The target was a bacterial cupin domain-containing protein.

Target sequence: MSFENKYEVTSFNADINEFKVQAIFNDSYSKEIQILMPKGSMMQEHSAPAPIIVQVLKGEIDFIIDNKANNLKEFDCIRVKANIAHSLIAKDNSIIRLSLFKNDTFSRVCSVKIKQ

Starting nanobody (VHH), numbered sequentially rather than by an antibody scheme: QVKLEESGGGLVQAGGSLRLSCAASERLSKDDNLAWFRQAPGAEREFVAVILGRAGAAYYADSVKGRFTISRDNAKVTVYLQMNNLKREDTAVYFCAVGSKVNNILNPKDYDYWGQGTQVTVSS

Predicted starting complex, target first:
Amino acid sequence: MSFENKYEVTSFNADINEFKVQAIFNDSYSKEIQILMPKGSMMQEHSAPAPIIVQVLKGEIDFIIDNKANNLKEFDCIRVKANIAHSLIAKDNSIIRLSLFKNDTFSRVCSVKIKQ
Amino acid sequence: QVKLEESGGGLVQAGGSLRLSCAASERLSKDDNLAWFRQAPGAEREFVAVILGRAGAAYYADSVKGRFTISRDNAKVTVYLQMNNLKREDTAVYFCAVGSKVNNILNPKDYDYWGQGTQVTVSS
């Protein structure tokens, strides 16, 4: 769906029942992703091919880079350069906003969520 | 096949301390997540603590935070749980668990190997 209207109104507010990755905006203008992380859930170590911004909208997470945990609470934000490995663990039920840049894709994020 | 053997349980008065040990039958991977769970009579098995393989960070259930410490011997195949300021509600069988692909640290189904359990009884 292309972004043809003058504007769009939406919300990153959702019930946190299971781990879920959902594109809220995903077009040539912007790629903004909601990640729902139940308490104790993890995103395994991965990297993005472009810079990212991660903001906690609700809850609390540890954002782990180089074996160092960066504790992020509600409203806290971290900006990460391309190709920097990171992992996440939710210390409480959390809603995460993930901003992607350049040629990064929603499908890359979906491939990270759970490894079998 | 990895086998886990817990030890160090016993009877202790409220306010006391115990140290649990978990010996693995073979060397664990540095990527393995090492956890303790507990189960009181008539209750479901609940998360107590985990030490993450990659990050080395420890996470605790709210009910034990500040009183319990999980640790591991990096050169050995042993996981420890130091339990301080014990309370009657800490009475349970304590299980050691190991999981390499844990998606949620709280979920027992995410852990691959389990010990037989060791009883901890806190009298008041």
């Amino acid at each position: 769906m292309s972004f043809e209207n003058k504007y769009e109104v939406t919300s990153f507010n959702a019930d946190i029942n299971e781990f879920k990755v959902q594109a809220i905006f995903n077009d040539s203008y912007s790629k903004e992703i909601q990640i729902l992380m139940p308490k104790g859930s993890m995103m395994q170590e991965h990297s993005a091919p472009a810079p990212i911004i991660v903001q906690v909208l609700k809850g609390e997470i540890d954002f782990i880079i180089d074996n160092k945990a960066n504790n992020l609470k509600e409203f806290d934000c971290i900006r990460v350069k391309a190709n920097i490995a990171h992992s996440l663990i939710a210390k409480d039920n959390s809603i995460i906003r993930l901003s992607l840049f350049k040629n990064d894709t929603f499908s890359r994020v979906c491939s990270v969520k759970i490894k079998q | 096949q990895v086998k886990l053997e817990e030890s160090g349980g016993g009877l202790v008065q409220a306010g006391g301390s115990l140290r649990l040990s978990c010996a693995a039958s073979e060397r664990l991977s540095k990527d393995d997540n090492l956890a303790w769970f507990r189960q009181a009579p008539g209750a479901e098995r609940e998360f107590v603590a985990v030490i993450l393989g990659r990050a080395g960070a420890a996470y605790y259930a709210d009910s034990v935070k500040g009183r319990f410490t999980i640790s591991r011997d990096n050169a050995k195949v042993t996981v420890y749980l130091q339990m301080n300021n014990l309370k009657r509600e800490d009475t349970a069988v304590y299980f050691c668990a190991v999981g390499s692909k844990v998606n949620n640290i709280l979920n027992p189904k995410d852990y691959d190997y389990w010990g037989q359990g060791t009883q901890v009884t806190v009298s008041s």

All structures and binding outcomes described here were predicted by computation, and none was measured.

Step 1 substituted V to W at position 102, in CDR3. With this change, the predicted affinity of the binder for the target fell sharply. V102 had rested against target M42 and made a backbone hydrogen bond to target Q44. The variant could not be placed reliably on the target, possibly because the indole ring was too bulky for a site that accommodated valine. The starting design remained the current lead.

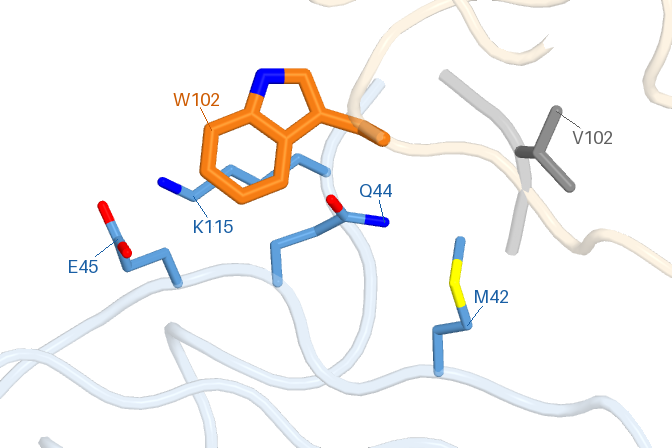
V to W at position 102, overlaid on the earlier pose, with the old side chain gray, the new one orange and target M42, Q44, E45 and K115 blue. Each close-up shows one of several predicted models, with close polar atoms joined by dashes; the text counts only contacts that most of the models share.

Step 2 substituted R to K at position 54, in CDR2. In this variant, the modelled bond with the target was about as strong as in the current lead. Arginine and lysine each formed a salt bridge with target E45, suggesting that the positive charge mattered more than the group carrying it. The substitution was not retained.

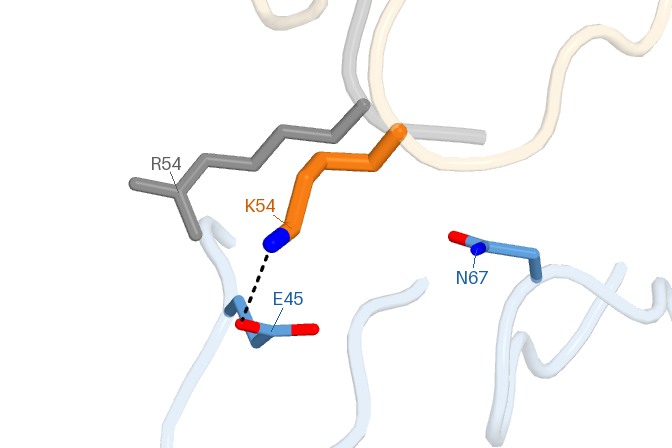
R to K at position 54, beside target E45 and N67.

Step 3, N to Q at position 104 in CDR3: strongly unfavorable for predicted binding. N104 had hydrogen-bonded to the backbone of target K39 and lain against target G40 and S41. With glutamine, no dependable binding pose emerged. The amide was preserved, but the extra methylene may have carried it past its backbone partner. N104 stayed.

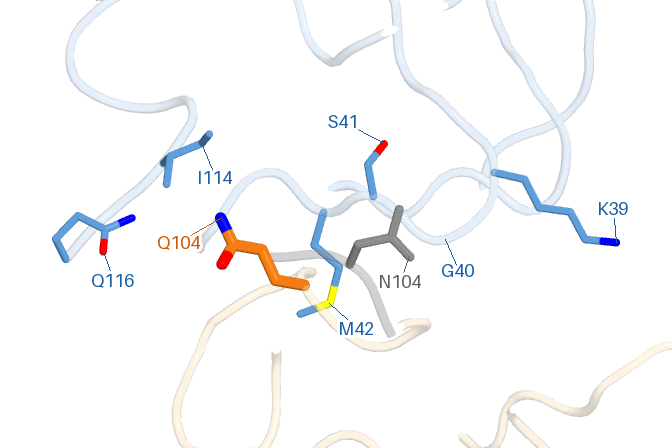
N to Q at position 104, overlaid on the earlier pose near target K39, G40, S41 and M42.

Step 4 combined R to K at position 54 with Y to F at position 59, both in CDR2. Applied to this binder, the pair yielded a much looser predicted complex. R54 had paired with target E45, while Y59 had hydrogen-bonded to target D62 and packed against target D62, I89 and K91. The variant had no trustworthy pose. Since K54 alone had been tolerated, the likely cause was the loss of the tyrosine hydroxyl, a good donor to a carboxylate. The pair was dropped.

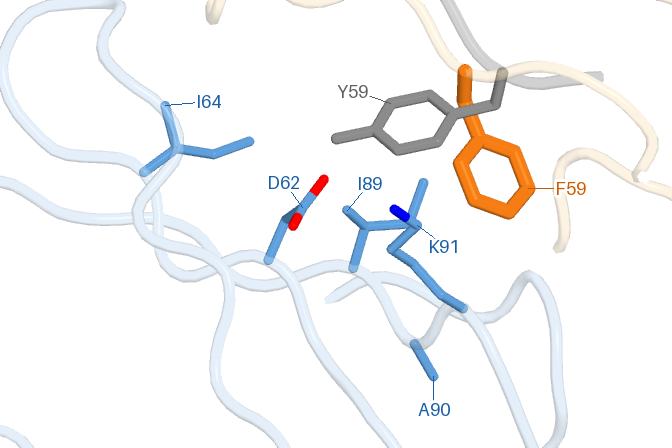
Y to F at position 59, among target D62, I64, I89 and K91.

Step 5 substituted N to L at position 104. With leucine, the predicted affinity fell steeply, and the binder's placement became uncertain. Leucine is close to asparagine in size, but its side chain cannot hydrogen-bond to the backbone of target K39. Filling the space beside target G40 and S41 was apparently not enough, and the current lead was unchanged.

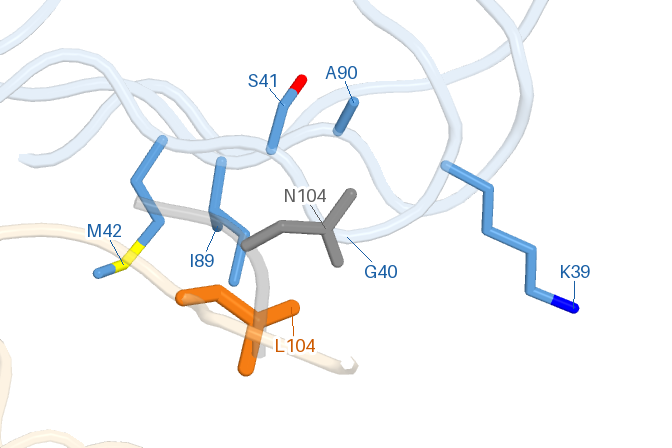
N to L at position 104, overlaid on the earlier pose beside target K39, G40 and S41.

Step 6 substituted N to P at position 103, in CDR3. In this variant, binding was computed to be about as strong as in the current lead. Proline kept the backbone-to-backbone hydrogen bond with target M42 and the packing against target I114. It also reached target K115, while binder I105 lost contact with target M42. The gain and loss may have offset each other, and N103 was kept.

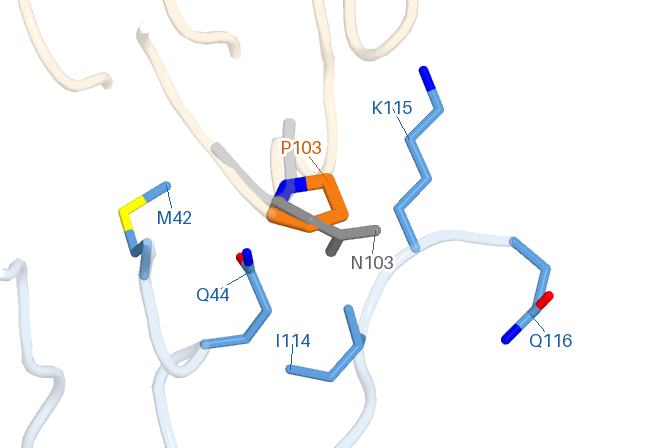
N to P at position 103, with target M42, Q44, I114 and K115.

Step 7, R to K at position 54 together with I to Y at position 105 in CDR3: favorable for predicted binding. Y105 preserved isoleucine's backbone hydrogen bond with target G40 and its packing against target G40 and I89, though not the M42 contact in this model. K54 lacked the salt bridge to target E45 and only grazed target N67. Nearby, binder L52 gained contact with target I89, and binder A55 lost target I64.

Because K54 alone had been neutral, tyrosine was the likelier contributor, perhaps by laying a broad ring over the backbone that glycine leaves exposed. It was not tested alone, however, and the contacts did not clearly explain the gain. Both substitutions entered the current lead.

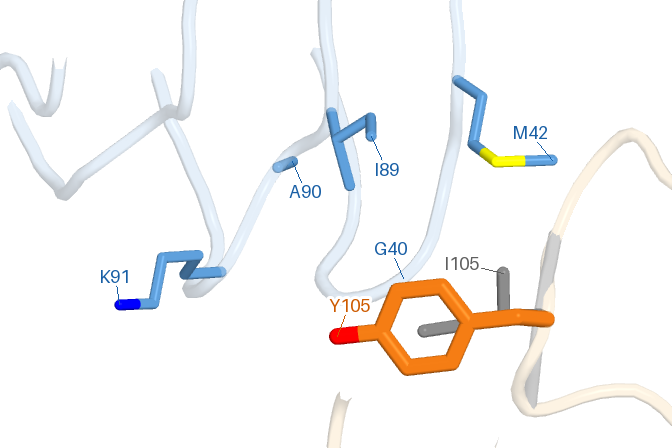
I to Y at position 105, beside target G40, M42 and I89.

Step 8 combined Y to F at position 59 with N to D at position 104. Applied to the current lead, these yielded a far looser binder in the prediction, with no reliable pose. Phenylalanine removed the hydroxyl that had bonded to target D62. Aspartate replaced the amide facing the target K39 backbone with a charged group that ordinarily cannot donate a hydrogen bond. Either could have been responsible, and neither was kept.

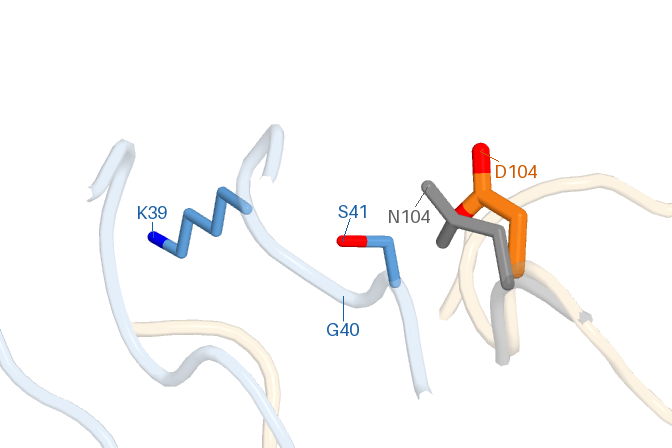
N to D at position 104, overlaid on the earlier pose next to target K39, G40 and S41.

Step 9 substituted K to L at position 101, in CDR3. With leucine, the predicted affinity rose sharply. K101 had lain against target Q116, whereas L101 settled among target Q44, K113, I114 and K115. A compact hydrophobic side chain plausibly suited I114 and the aliphatic stems of its neighbors, and it also removed a positive charge from beside the target's lysines. Elsewhere, binder K54 formed the salt bridge with target E45, binder A55 regained target I64, and binder D110 came against target K115. L101 was carried forward.

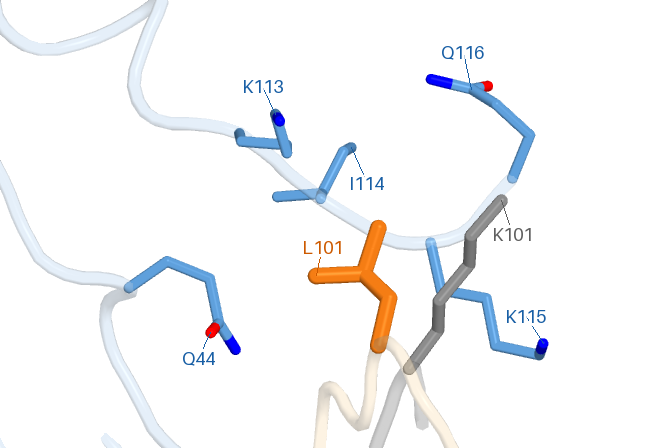
K to L at position 101, among target Q44, K113, I114, K115 and Q116.

Step 10 substituted D to S at position 110, in CDR3. In this variant, the modelled bond with the target was much weaker than in the current lead. D110 had packed against target K115, but serine made no lasting contact. Binder K54 also lost its salt bridge to target E45, and binder L101 lost target I114, although binder N103 gained target Q116. The negative charge near K115 may have helped hold the loop in place. D110 stayed.

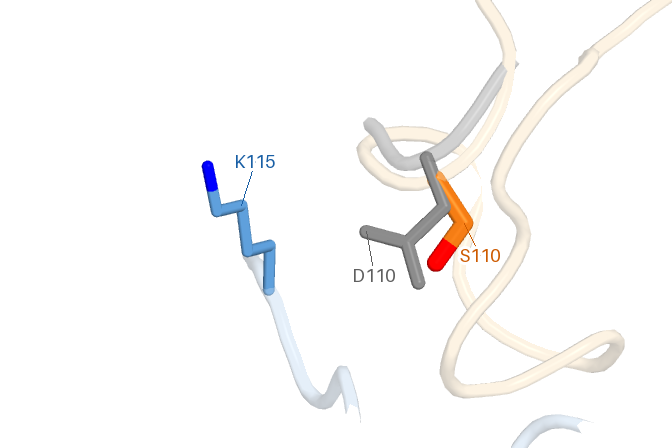
D to S at position 110, shown with target K115.

Step 11, D to P at position 110: strongly unfavorable in the prediction. Proline likewise failed to maintain contact with the target. Binder L101 came away from target Q44 and I114, and binder A55 from target I64. Proline may have strained the loop, but the similar result with serine pointed to loss of the aspartate as the shared cause. The substitution was discarded.

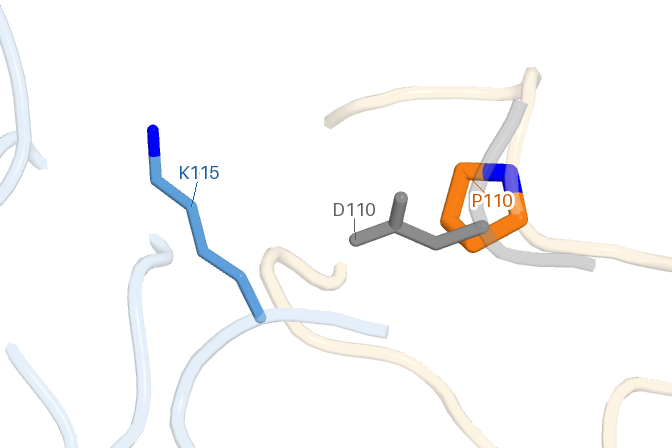
D to P at position 110, shown with target K115.

Step 12 repeated N to P at position 103. Applied to the current lead, it yielded a much looser predicted binder. By this stage N103 also hydrogen-bonded to the backbone of target K115. Proline kept the backbone bond with target M42 and the packing against target I114 and K115, but lost that additional hydrogen bond. Binder L101 lost target Q44 and I114, and binder D110 lost target K115. A substitution tolerated in step 6 had become costly, probably because asparagine now supported the packing around L101. N103 was retained.

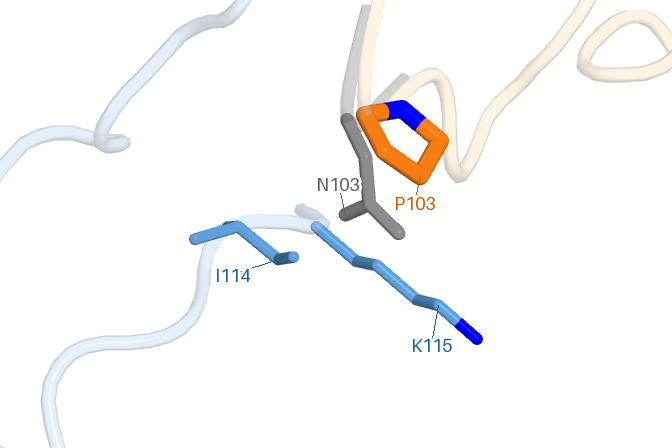
N to P at position 103, beside target I114 and K115.

Step 13 combined N to Y at position 103 with Y to V at position 105. With both, the predicted affinity fell steeply, and no pose could be trusted. The first put a large ring where asparagine had bonded to the backbones of target M42 and K115. The second removed a ring that, in the current lead, covered target G40, M42 and I89. Crowding and lost packing were both plausible but could not be separated. The pair was set aside.

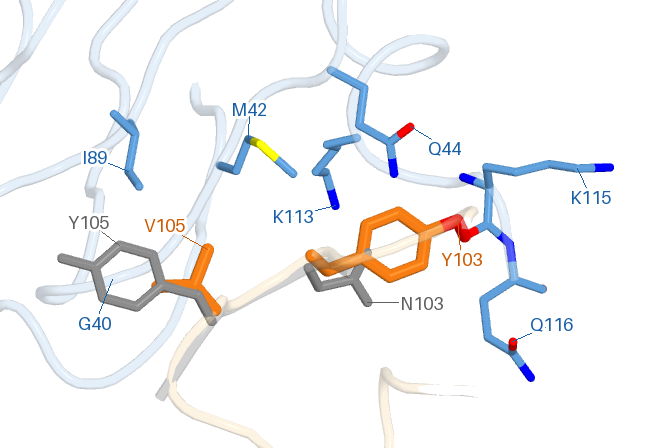
N to Y at position 103 and Y to V at position 105, with target G40, M42, Q44, I89 and K115.

Step 14 substituted Y to T at position 105. In this variant, binding was predicted to be far weaker than in the current lead, and the binder found no convincing placement. Threonine could in principle keep the backbone hydrogen bond with target G40, but it offers much less nonpolar surface to target M42 and I89 than tyrosine or the original isoleucine. That shortfall probably explained the loss. Y105 stayed.

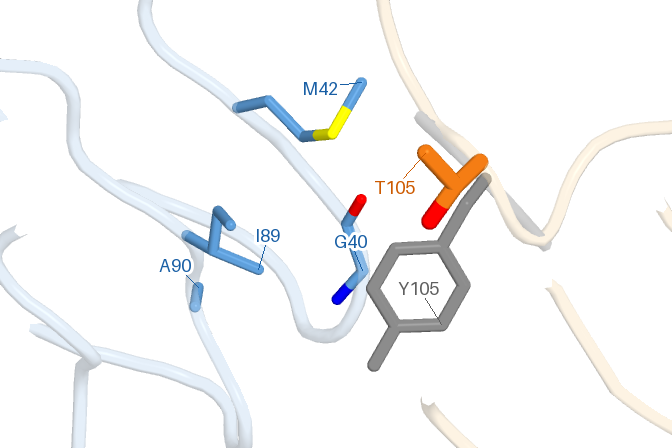
Y to T at position 105, overlaid on the earlier pose near target G40, M42 and I89.

Step 15, N to T at position 104: strongly unfavorable for computed binding. The variant gave no reliable pose. Threonine can donate a hydrogen bond, but its shorter, branched side chain may not have reached the target K39 backbone while fitting against G40 and S41. Together with glutamine and leucine, it suggested that this site depended on both the polarity and the geometry of asparagine, which was kept.

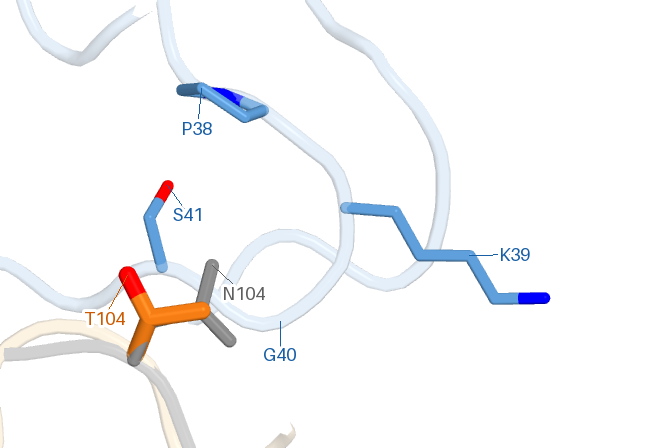
N to T at position 104, beside target P38, K39, G40 and S41.

Step 16 combined N to D at position 104 with Y to A at position 105. Applied to this binder, they yielded a far looser predicted interaction, with the pose unresolved. The pair removed both the amide directed at target K39 and the ring lying over target G40, M42 and I89. The result agreed with earlier changes at these positions without isolating either substitution, and neither was adopted.

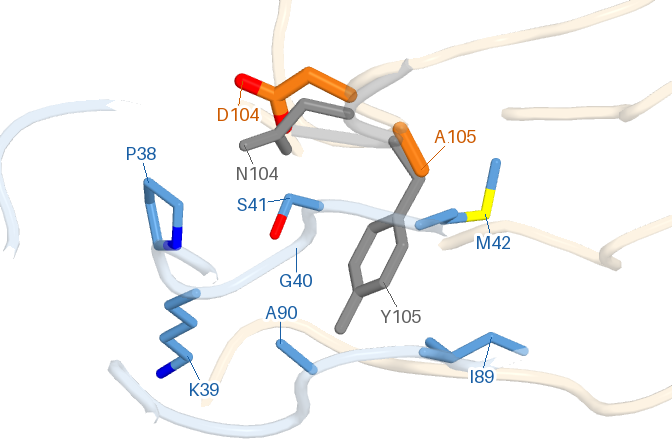
N to D at position 104 and Y to A at position 105, overlaid on the earlier pose with target K39, G40, S41, M42 and I89.

Step 17 substituted A to I at position 57, in CDR2. With isoleucine, the predicted affinity rose. A57 had made no persistent contact with the target, whereas I57 packed against target I64 and A69. The larger side chain appeared to bridge a gap to these nonpolar strand residues that a methyl group could not span. I57 joined the current lead.

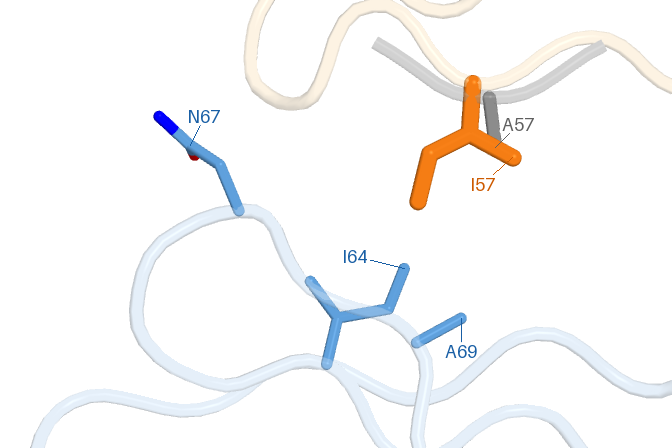
A to I at position 57, beside target I64, N67 and A69.

Step 18 substituted L to Y at position 101. In this variant, the modelled bond with the target was weaker than in the current lead. Tyrosine gave up leucine's contacts with target Q44, K113, I114 and K115 and lay against target Q116, as the original lysine had. Binder N103 gained contact with target I114, but target K115 lost its packing with binder D110 and its salt bridge with binder D112. The ring was probably too large for the space leucine occupied, and L101 stayed.

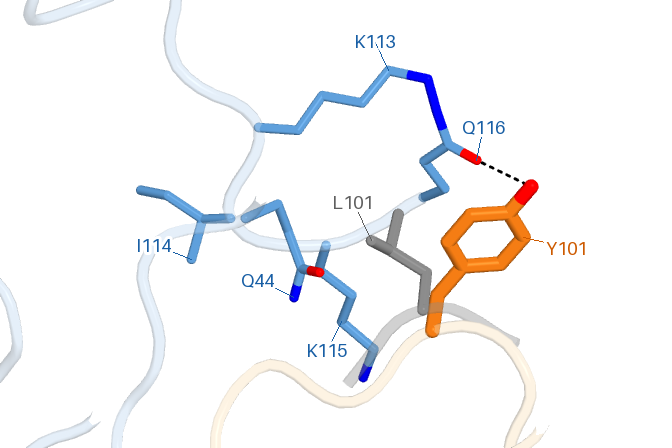
L to Y at position 101, among target Q44, K113, I114, K115 and Q116.

The best design overall came from step 17 and was predicted to bind far better than the start. It carried R to K at position 54, A to I at position 57, K to L at position 101 and I to Y at position 105.

Final sequence: QVKLEESGGGLVQAGGSLRLSCAASERLSKDDNLAWFRQAPGAEREFVAVILGKAGIAYYADSVKGRFTISRDNAKVTVYLQMNNLKREDTAVYFCAVGSLVNNYLNPKDYDYWGQGTQVTVSS

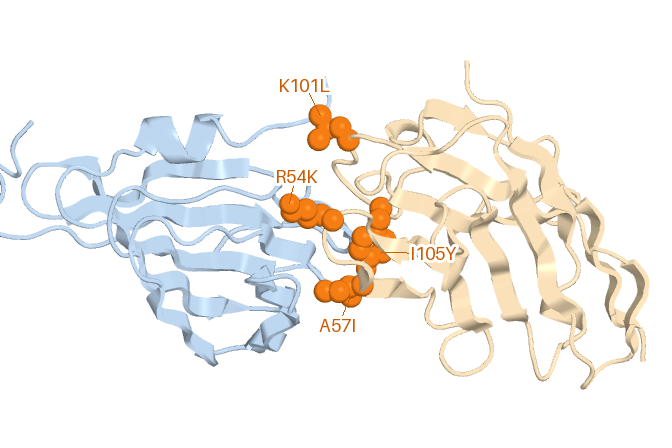
The whole final complex, with the target pale blue, the binder pale orange and the side chains that differ from the start as orange spheres.

The predictions favored a binder whose CDR3 residues 102 to 105 hydrogen-bonded along target K39 to Q44, largely through backbone atoms. Within that stretch they favored compact valine at 102, asparagine at 104, and a large side chain with ample nonpolar surface at 105, tyrosine in the best design. Around target K113 to K115, they favored leucine at binder position 101, supported by N103 and the acidic D110, with binder D112 forming a salt bridge to K115.

In CDR2, the favored pattern was hydrophobic I57 against target I64 and A69, tyrosine at 59 with its hydroxyl available to target D62, and either arginine or lysine at 54 near target E45. The final model also placed binder L52 against target M42 and I89, binder L106 against target K39 and G40, and binder framework D62 in a salt bridge with target K39, although these positions were never varied.

The predictions argued against bulky rings at binder positions 101 and 102, a small side chain at 105, every tested replacement of N104 or D110, and proline at 103 once the surrounding contacts had formed. They favored adding well-fitted nonpolar packing while leaving the central hydrogen bonds intact.